# Minibinder against gas vesicle protein K: a notebook of interface mutations

Target: gas vesicle protein K from Minwuia (the sequence may be one domain of it).

Target sequence: MTSDTDVTDAQIAGLLLAVAALIGEIRRKGVLDGGEIDGALQRLADDIGGSKLAQAAPEDPMIRATLAPLEQLRRMNTLFDEASGRFPDWISKGDEGA

Starting binder, the first template: SNEELARRTAEEAKRALDSGDEREAARIAYRALREAGATRERAALIAGLVVEMYRFNPRVIDITAYFLLLSGFREAERRRRQ

Modelled complex:
Amino acid sequence: MTSDTDVTDAQIAGLLLAVAALIGEIRRKGVLDGGEIDGALQRLADDIGGSKLAQAAPEDPMIRATLAPLEQLRRMNTLFDEASGRFPDWISKGDEGA
Amino acid sequence: SNEELARRTAEEAKRALDSGDEREAARIAYRALREAGATRERAALIAGLVVEMYRFNPRVIDITAYFLLLSGFREAERRRRQ
Repeated sequence: MTSDTDVTDAQIAGLLLAVAALIGEIRRKGVLDGGEIDGALQRLADDIGGSKLAQAAPEDPMIRATLAPLEQLRRMNTLFDEASGRFPDWISKGDEGA
Repeated sequence: SNEELARRTAEEAKRALDSGDEREAARIAYRALREAGATRERAALIAGLVVEMYRFNPRVIDITAYFLLLSGFREAERRRRQ
């Protein structure tokens, strides 16, 4: 049975994927590089996490939930760092034989 | 069809992820996309995104893996038509 929480989780996941897709296009077109994108995400996370509100309640679930998508996007941004020929061997092993 | 490939591949990847084998899940997605004609870069990216979405929230992996893979299979098909 689908709950309201499941629908909200799917909506959040969809937004994360949309932002990741936009990150990919911004990087592909050369508008910003990976470091510049990470820096922008870090600045926003620092503004939130460094606020008096967040420092007074660093384990507040609402603060952590607000920061979690930002940290996720920083990780997903690193996936675009794979240059030609630098993919992990374990993912492509056997590629030419398949 | 791309929908069938995406559904089947997502199910296989999810089983690997549920068993704790992220590398196998990534390999499943990567190989399926490569066999369909995706570039190495796109197949690796989508495989990585599938794993990252599971890490973020396993409860939505059915839908996120499916749509990521569907996007990849459709792009591979467009490349083959060129």

Nobody has measured binding here; the structures and the effects of every mutation are computed by a structure prediction model.

## Leu45Phe + Glu52Arg

The Leu45Phe + Glu52Arg variant is set against the template, and its predicted binding to the target is found to be far inferior. The template stays as it was. Both positions are in the binder's helix 3. Leu45 packs against target Leu79 and Phe80, and Phe45 keeps both neighbors. Glu52 forms a salt bridge with target Arg75 and a hydrogen bond to target Gln72; Arg52 loses both and sits close to Arg75, which carries the same charge. That repulsion is a likely contributor, but the pair does not separate the two mutations. Binder Val60 also loses its contact with target Ala10.

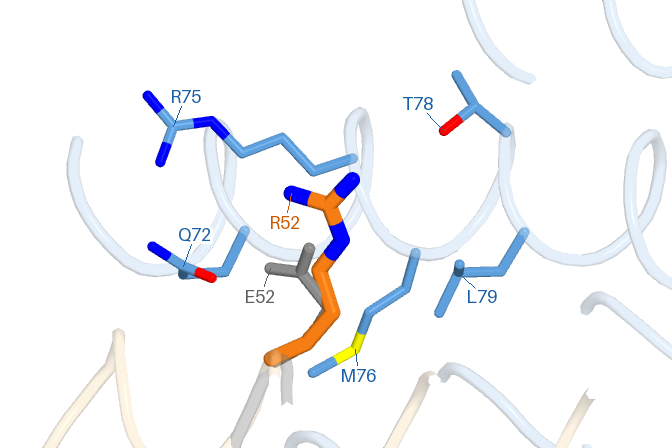
Close-up of Glu52Arg, with the old side chain in gray, the new one in orange, and target residues including Gln72, Arg75 and Met76 in blue. Only one of the repeated predictions is pictured each time, with dashes for its possible hydrogen bonds; a bond that most other predictions lack is treated as absent in the text.

## Arg23Tyr

Mutation Arg23Tyr, predicted affinity flag: FLAT. The template is kept. Position 23 is in the binder's helix 2, where Arg23 lies against target Trp90. Tyr23 does the same, replacing a long charged side chain with an aromatic one. Both can cover a tryptophan face, which may be why the swap costs nothing in the model. Elsewhere, binder Tyr30 loses its contact with target Ser92, and binder Glu41 comes near target Glu82, a like charge.

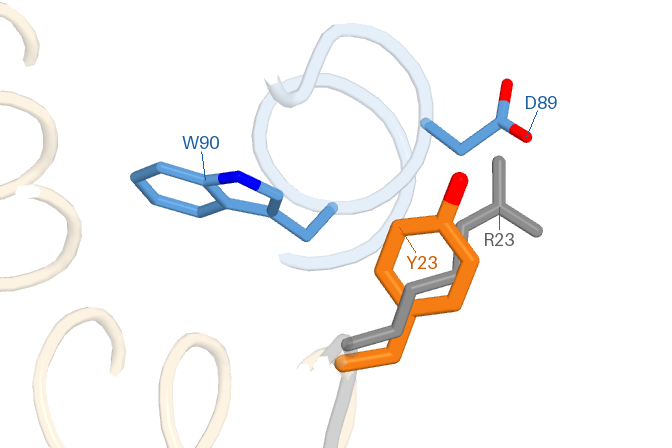
Close-up of Arg23Tyr, with target residues Asp89 and Trp90.

## Ala44Arg

Predicted binding of the target by this binder after Ala44Arg remains comparable, so the template does not change. Ala44 is in helix 3 and makes a small contact with target Phe87. Arg44 touches the same phenylalanine and gains no other listed partner. The much larger side chain is evidently tolerated in the model, but its charge finds no acidic target residue to pair with, which fits the lack of any gain.

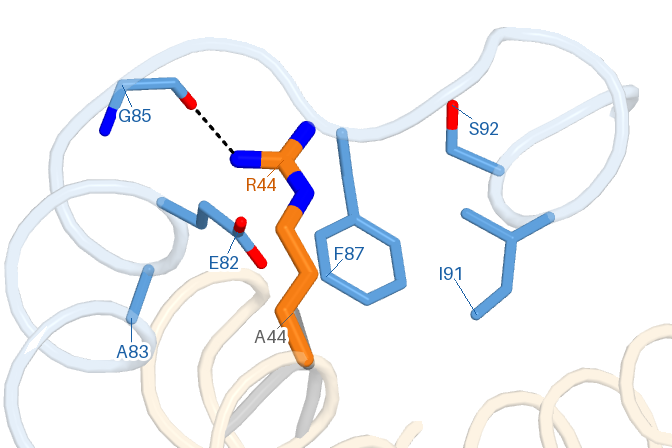
Close-up of Ala44Arg, with target residues including Glu82, Ala83, Phe87 and Ile91.

## Arg34Lys + Glu52Tyr

What happens to predicted binding with Arg34Lys + Glu52Tyr is that it goes down. Neither mutation is carried forward. In helix 2, Arg34 forms a salt bridge with target Asp95; Lys34 has the same charge but holds no steady contact with the target. In helix 3, Tyr52 rests on target Arg75, Met76 and Leu79, and its backbone hydrogen-bonds to Gln72, but the salt bridge to Arg75 is gone. Binder Arg23 and Arg27 also lose their packing on target Trp90, and Tyr30 its packing on Ile91. Two lost salt bridges probably matter, though the share of each mutation is unknown.

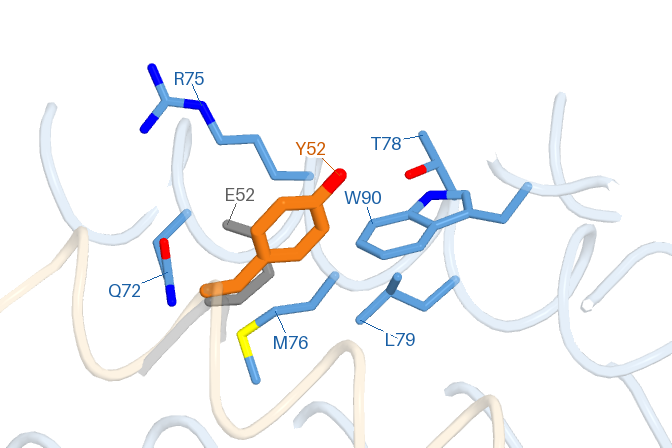
Close-up of Glu52Tyr, with target residues including Gln72, Arg75, Met76 and Leu79.

## Arg27Gln

With Arg27Gln, the binder is predicted to bind the target just as tightly. The template stands. Arg27, in helix 2, lies against target Trp90 and its side chain hydrogen-bonds to that residue's backbone. Gln27 reproduces both contacts. It has no charge but is still polar, which suggests that hydrogen bonding matters more here than the positive charge.

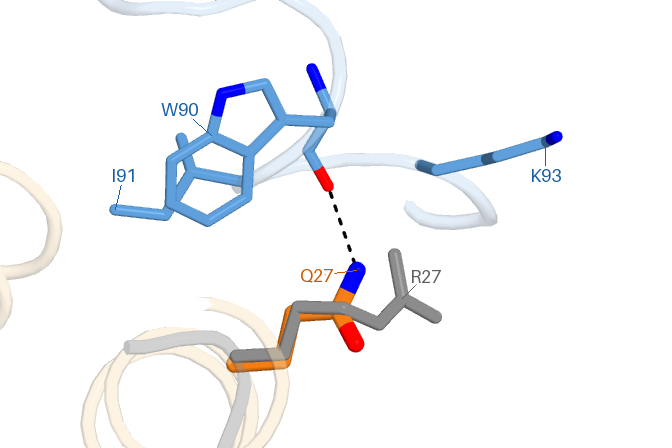
Close-up of Arg27Gln, with target residues Trp90, Ile91 and Lys93.

## Arg27Ile + Glu41Ile

The Arg27Ile + Glu41Ile variant is set against the template, and its predicted binding to the target is found to be inferior. The template is retained. Ile27 still packs on target Trp90 but, having no polar group in its side chain, cannot make the hydrogen bond to the Trp90 backbone. Glu41, in helix 3, makes only a marginal contact with target Phe87, whereas Ile41 settles against Ala83. Two further contacts appear, Tyr30 with target Gly94 and the Glu52 backbone with Gln72. The lost hydrogen bond is a plausible cause, but the mutations were not tested apart.

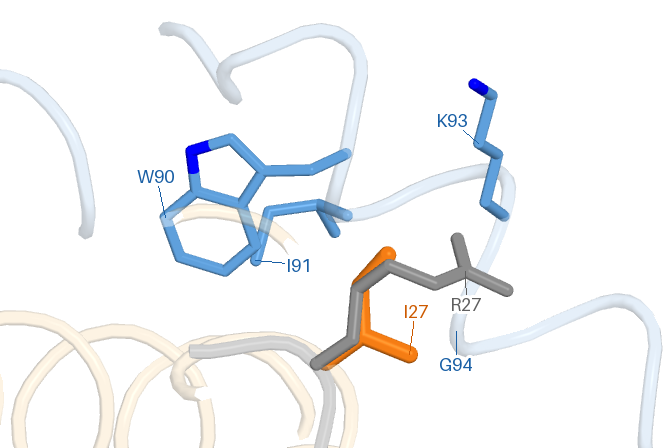
Close-up of Arg27Ile, with target residues Trp90, Ile91, Lys93 and Gly94.

## Leu68Tyr

Mutation Leu68Tyr, predicted affinity flag: DOWN, and by a large margin. The template is unchanged. Leu68 is in the binder's helix 4, where it packs against target Leu17, one nonpolar side chain on another. For Tyr68 the model settles on no reliable placement, so no replacement contact can be named. A bulkier side chain with a polar hydroxyl may simply suit this nonpolar spot poorly.

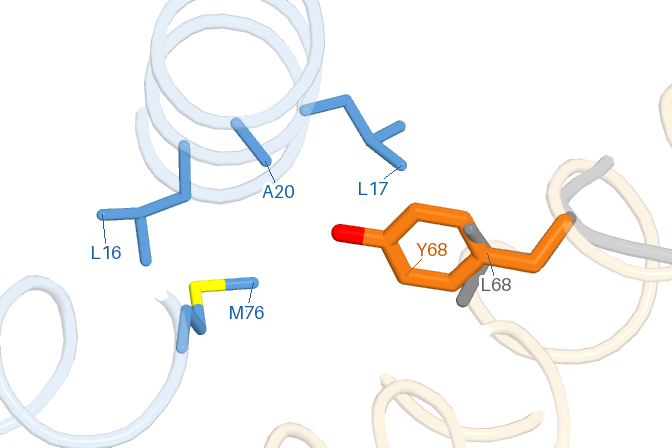
Close-up of Leu68Tyr, with target residues Leu16, Leu17, Ala20 and Met76.

## Arg23Met + Arg59His

Predicted binding of the target by this binder after Arg23Met + Arg59His deteriorates, and the template is kept. Met23 no longer holds a steady contact with target Trp90. Arg59, in the loop between helices 3 and 4, forms salt bridges with target Asp6 and Asp9; His59 keeps only a hydrogen bond and packing with Asp6. Binder Tyr30 loses Ser92 and Val60 loses Ala10, while Arg55 gains packing on Arg75 and the Glu52 backbone a hydrogen bond to Gln72. Weaker pairing with the two aspartates is a reasonable suspect, but the loss cannot be divided between the mutations.

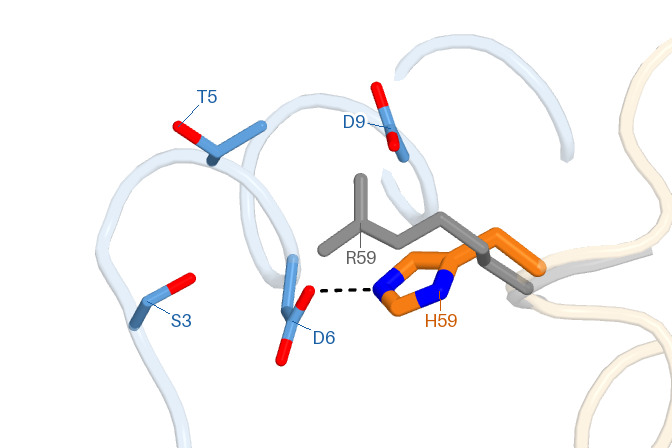
Close-up of Arg59His, with target residues Ser3, Thr5, Asp6 and Asp9.

## Phe56Trp

What happens to predicted binding with Phe56Trp is that it goes up. The mutation is carried forward, and the template now has Trp56. Position 56 is near the end of helix 3. Phe56 packs on target Ile12, Leu16 and Gln72; Trp56 keeps all three and reaches Ala68 and Pro69 as well. The larger aromatic surface probably accounts for the gain. Binder Glu41 now packs on target Glu82 despite the like charge, an unfavorable pairing that does not cancel the improvement.

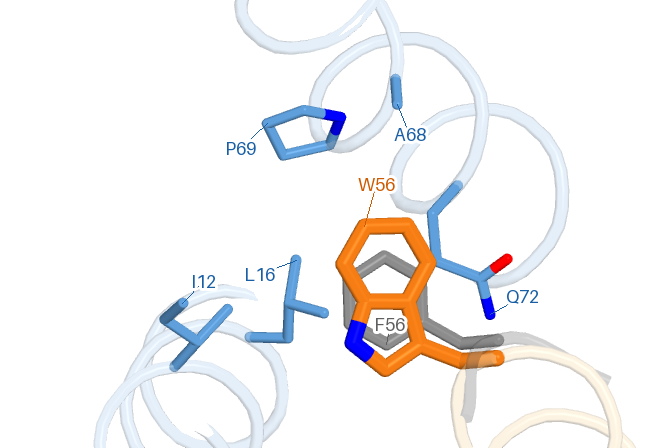
Close-up of Phe56Trp, with target residues Ile12, Leu16, Ala68, Pro69 and Gln72.

## Leu45Ile

With Leu45Ile, the binder is predicted to bind the target just as tightly. The template keeps Leu45. Leu45 packs on target Leu79 and Phe80; Ile45 stays on Phe80 and trades Leu79 for Ala83. The two side chains are equally nonpolar and similar in size, which fits the even result. Nearby, Glu41 shifts from target Glu82 to Ala83, Glu52 gains Met76, and Met53 loses Met76.

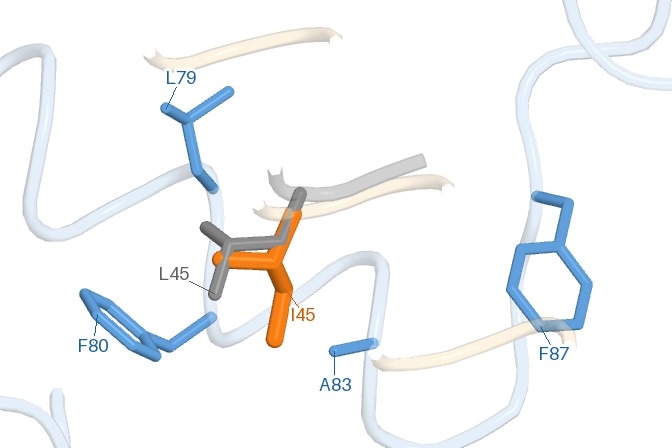
Close-up of Leu45Ile, with target residues Leu79, Phe80, Ala83 and Phe87.

## Tyr30Asn

The Tyr30Asn variant is set against the template, and its predicted binding to the target is found to be inferior. Tyr30 stays in the template. This helix 2 residue packs on target Ile91, Ser92 and Asp95 and hydrogen-bonds to Asp95. Asn30 makes no steady contact with the target at all, probably because it is smaller and has no aromatic ring. Binder Arg40 also loses its salt bridge with Asp95, and Glu41 moves from target Glu82 to Ala83 and Ser84.

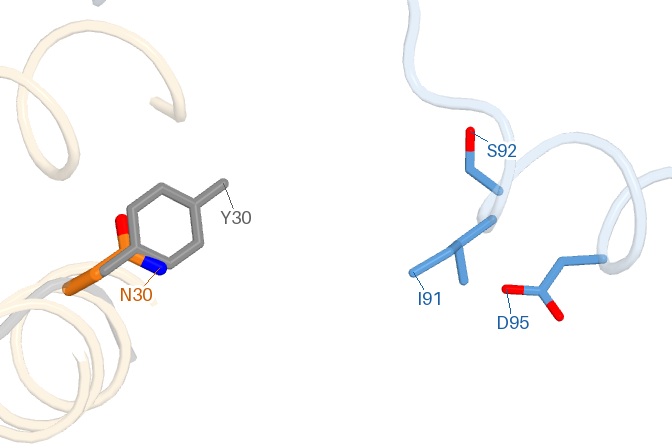
Close-up of Tyr30Asn, with target residues Ile91, Ser92 and Asp95.

## Gly48Asp + Asn57Lys

Mutation Gly48Asp + Asn57Lys, predicted affinity flag: DOWN, strongly. Neither is adopted. Gly48, in helix 3, lies beside target Leu79 and Phe87 with little contact. Asp48 packs on both and forms a salt bridge with target Arg86. In the loop, Asn57 hydrogen-bonds to target Asp9, and Lys57 forms a salt bridge with it instead. The new charge pairs would suggest a gain, so the contacts do not readily explain the drop. One possibility is the cost of placing a charged Asp48 against nonpolar Leu79 and Phe87. The Trp56 contact with Ala68 and the Met53 contact with Met76 are also lost.

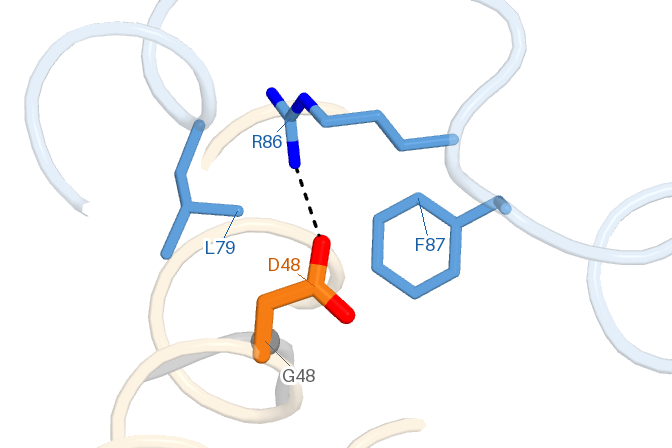
Close-up of Gly48Asp, with target residues Leu79, Arg86 and Phe87.

## Ala44Leu + Gly48Met

Predicted binding of the target by this binder after Ala44Leu + Gly48Met improves. Both mutations are carried forward, joining Trp56 in the template. Ala44 touches only target Phe87; Leu44 also packs on Ala83, Pro88 and Ile91. Gly48 has almost no contact, while Met48 packs on Leu79, Glu82 and Ala83. The added nonpolar surface is the likely reason, though the pair does not show which mutation contributes more. Binder Glu41 also moves away from target Glu82, and Arg27 gains packing on Ile91.

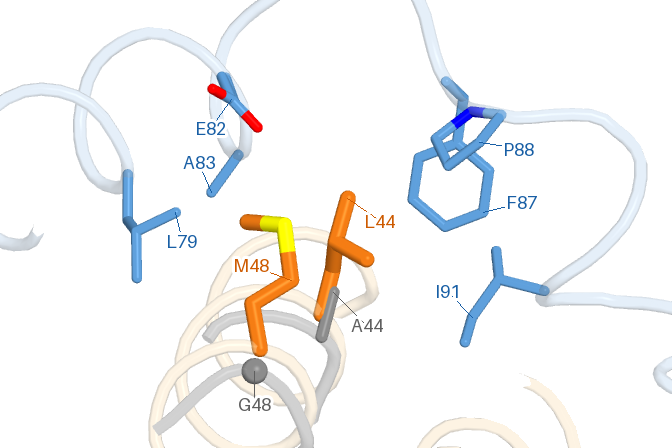
Close-up of Ala44Leu and Gly48Met, with target residues Leu79, Glu82, Ala83, Phe87, Pro88 and Ile91.

## Glu52Arg

What happens to predicted binding with Glu52Arg, now on its own, is that it goes down a long way. The template keeps Glu52. There, Glu52 forms a salt bridge with target Arg75, packs on Leu79, and hydrogen-bonds to Gln72 through its backbone. Arg52 still reaches Gln72 and packs on Arg75 and Met76, but it puts two positive charges side by side. Attraction turned to repulsion is the probable reason.

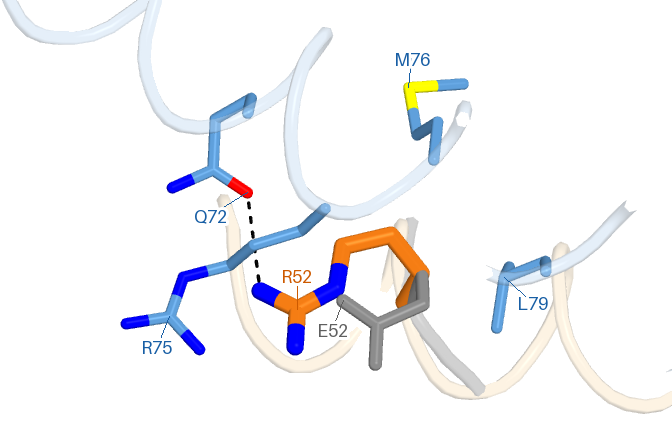
Close-up of Glu52Arg, with target residues Gln72, Arg75, Met76 and Leu79.

## Leu45Ser

With Leu45Ser, the binder is predicted to bind the target much less tightly, so Leu45 stays. In this template Leu45 packs on target Leu79, Phe80 and Ala83. Ser45, small and polar, holds no steady contact with any of them. Neighboring Met48 loses Glu82 and Ala83, and Glu52 loses Leu79. The missing nonpolar side chain likely explains the fall.

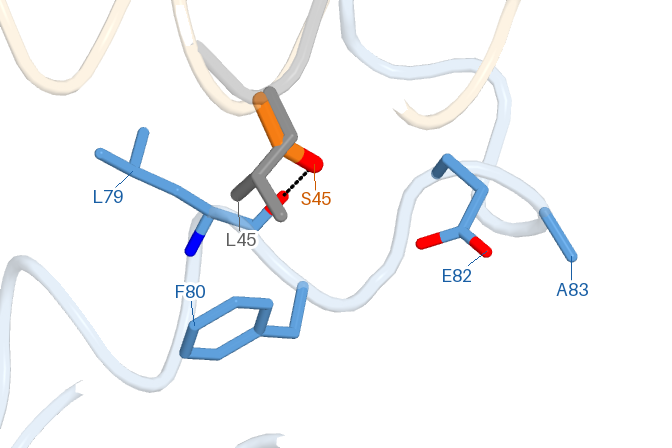
Close-up of Leu45Ser, with target residues Leu79, Phe80, Glu82 and Ala83.

## Arg27Pro + Leu49Tyr

The Arg27Pro + Leu49Tyr variant is set against the template, and its predicted binding to the target is found to be inferior. Neither mutation is kept. Pro27 still touches target Trp90 but loses the hydrogen bond to its backbone and the packing on Ile91. Leu49, in helix 3, packs on Met76 and Leu79; Tyr49 adds Ala20, Phe80 and a hydrogen bond to the Met76 backbone. Proline generally disrupts helices, so Pro27 in helix 2 is a likely problem, but Tyr49 is not cleared by this pairing.

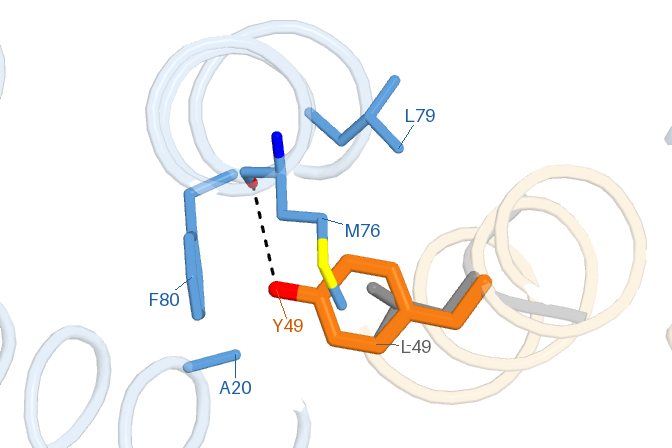
Close-up of Leu49Tyr, with target residues Ala20, Met76, Leu79 and Phe80.

## Arg31Trp

Mutation Arg31Trp, predicted affinity flag: FLAT. The template keeps Arg31. This helix 2 side chain hydrogen-bonds to the backbone of target Lys93. Trp31 hydrogen-bonds to the backbone of Ile91 instead and packs on Ser92 and Asp95. One set of modest contacts appears to replace another.

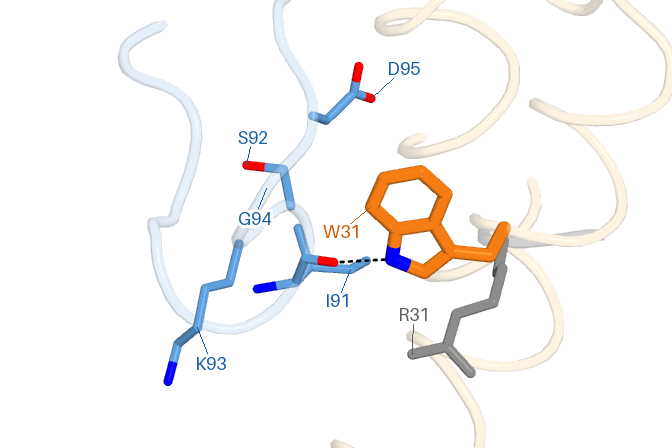
Close-up of Arg31Trp, with target residues Ile91, Ser92, Lys93, Gly94 and Asp95.

## The best design

The best design is the last template, which carries Ala44Leu, Gly48Met and Phe56Trp. It is predicted to bind far better than the starting binder, and the model is confident of its interface.

Final binder: SNEELARRTAEEAKRALDSGDEREAARIAYRALREAGATRERALLIAMLVVEMYRWNPRVIDITAYFLLLSGFREAERRRRQ

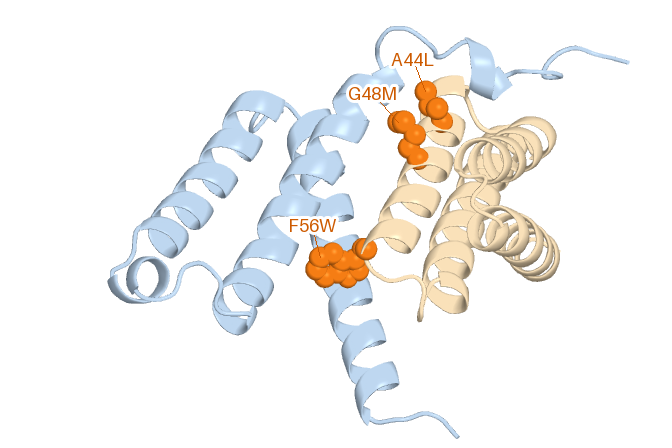
The whole final complex, with the target in pale blue, the binder in pale orange, and the side chains that differ from the start as orange spheres.

## What this target wants from a binder

The predictions favor a binder whose helix 3 lays a nonpolar strip along the target. Position 45 needs a branched nonpolar side chain: Leu and Ile come out alike, and Ser is much worse. Position 56 favors a large aromatic, with Trp ahead of Phe against Ile12, Leu16, Ala68 and Pro69. Leu44 and Met48 are favored as a pair over Ala and Gly, although Arg44 alone is neutral. In helix 4, position 68 favors Leu over Tyr against target Leu17.

Charge has to match around that strip. Position 52 wants an acid facing target Arg75, and a positive charge there is the clearest thing to avoid. Arg59 faces Asp6 and Asp9, and Arg34 faces Asp95; keeping both is prudent, though their replacements were only tried alongside other mutations.

In helix 2, Tyr30 is worth keeping for its contacts with Ile91, Ser92 and Asp95. Position 27 accepts Arg or Gln, both able to hydrogen-bond to the Trp90 backbone; Ile and Pro appear only in weaker pairs. Position 23 accepts Arg or Tyr against Trp90, and position 31 accepts Arg or Trp. New contacts alone are no guarantee: the Asp48 and Lys57 pair gains salt bridges and is still predicted to bind far worse.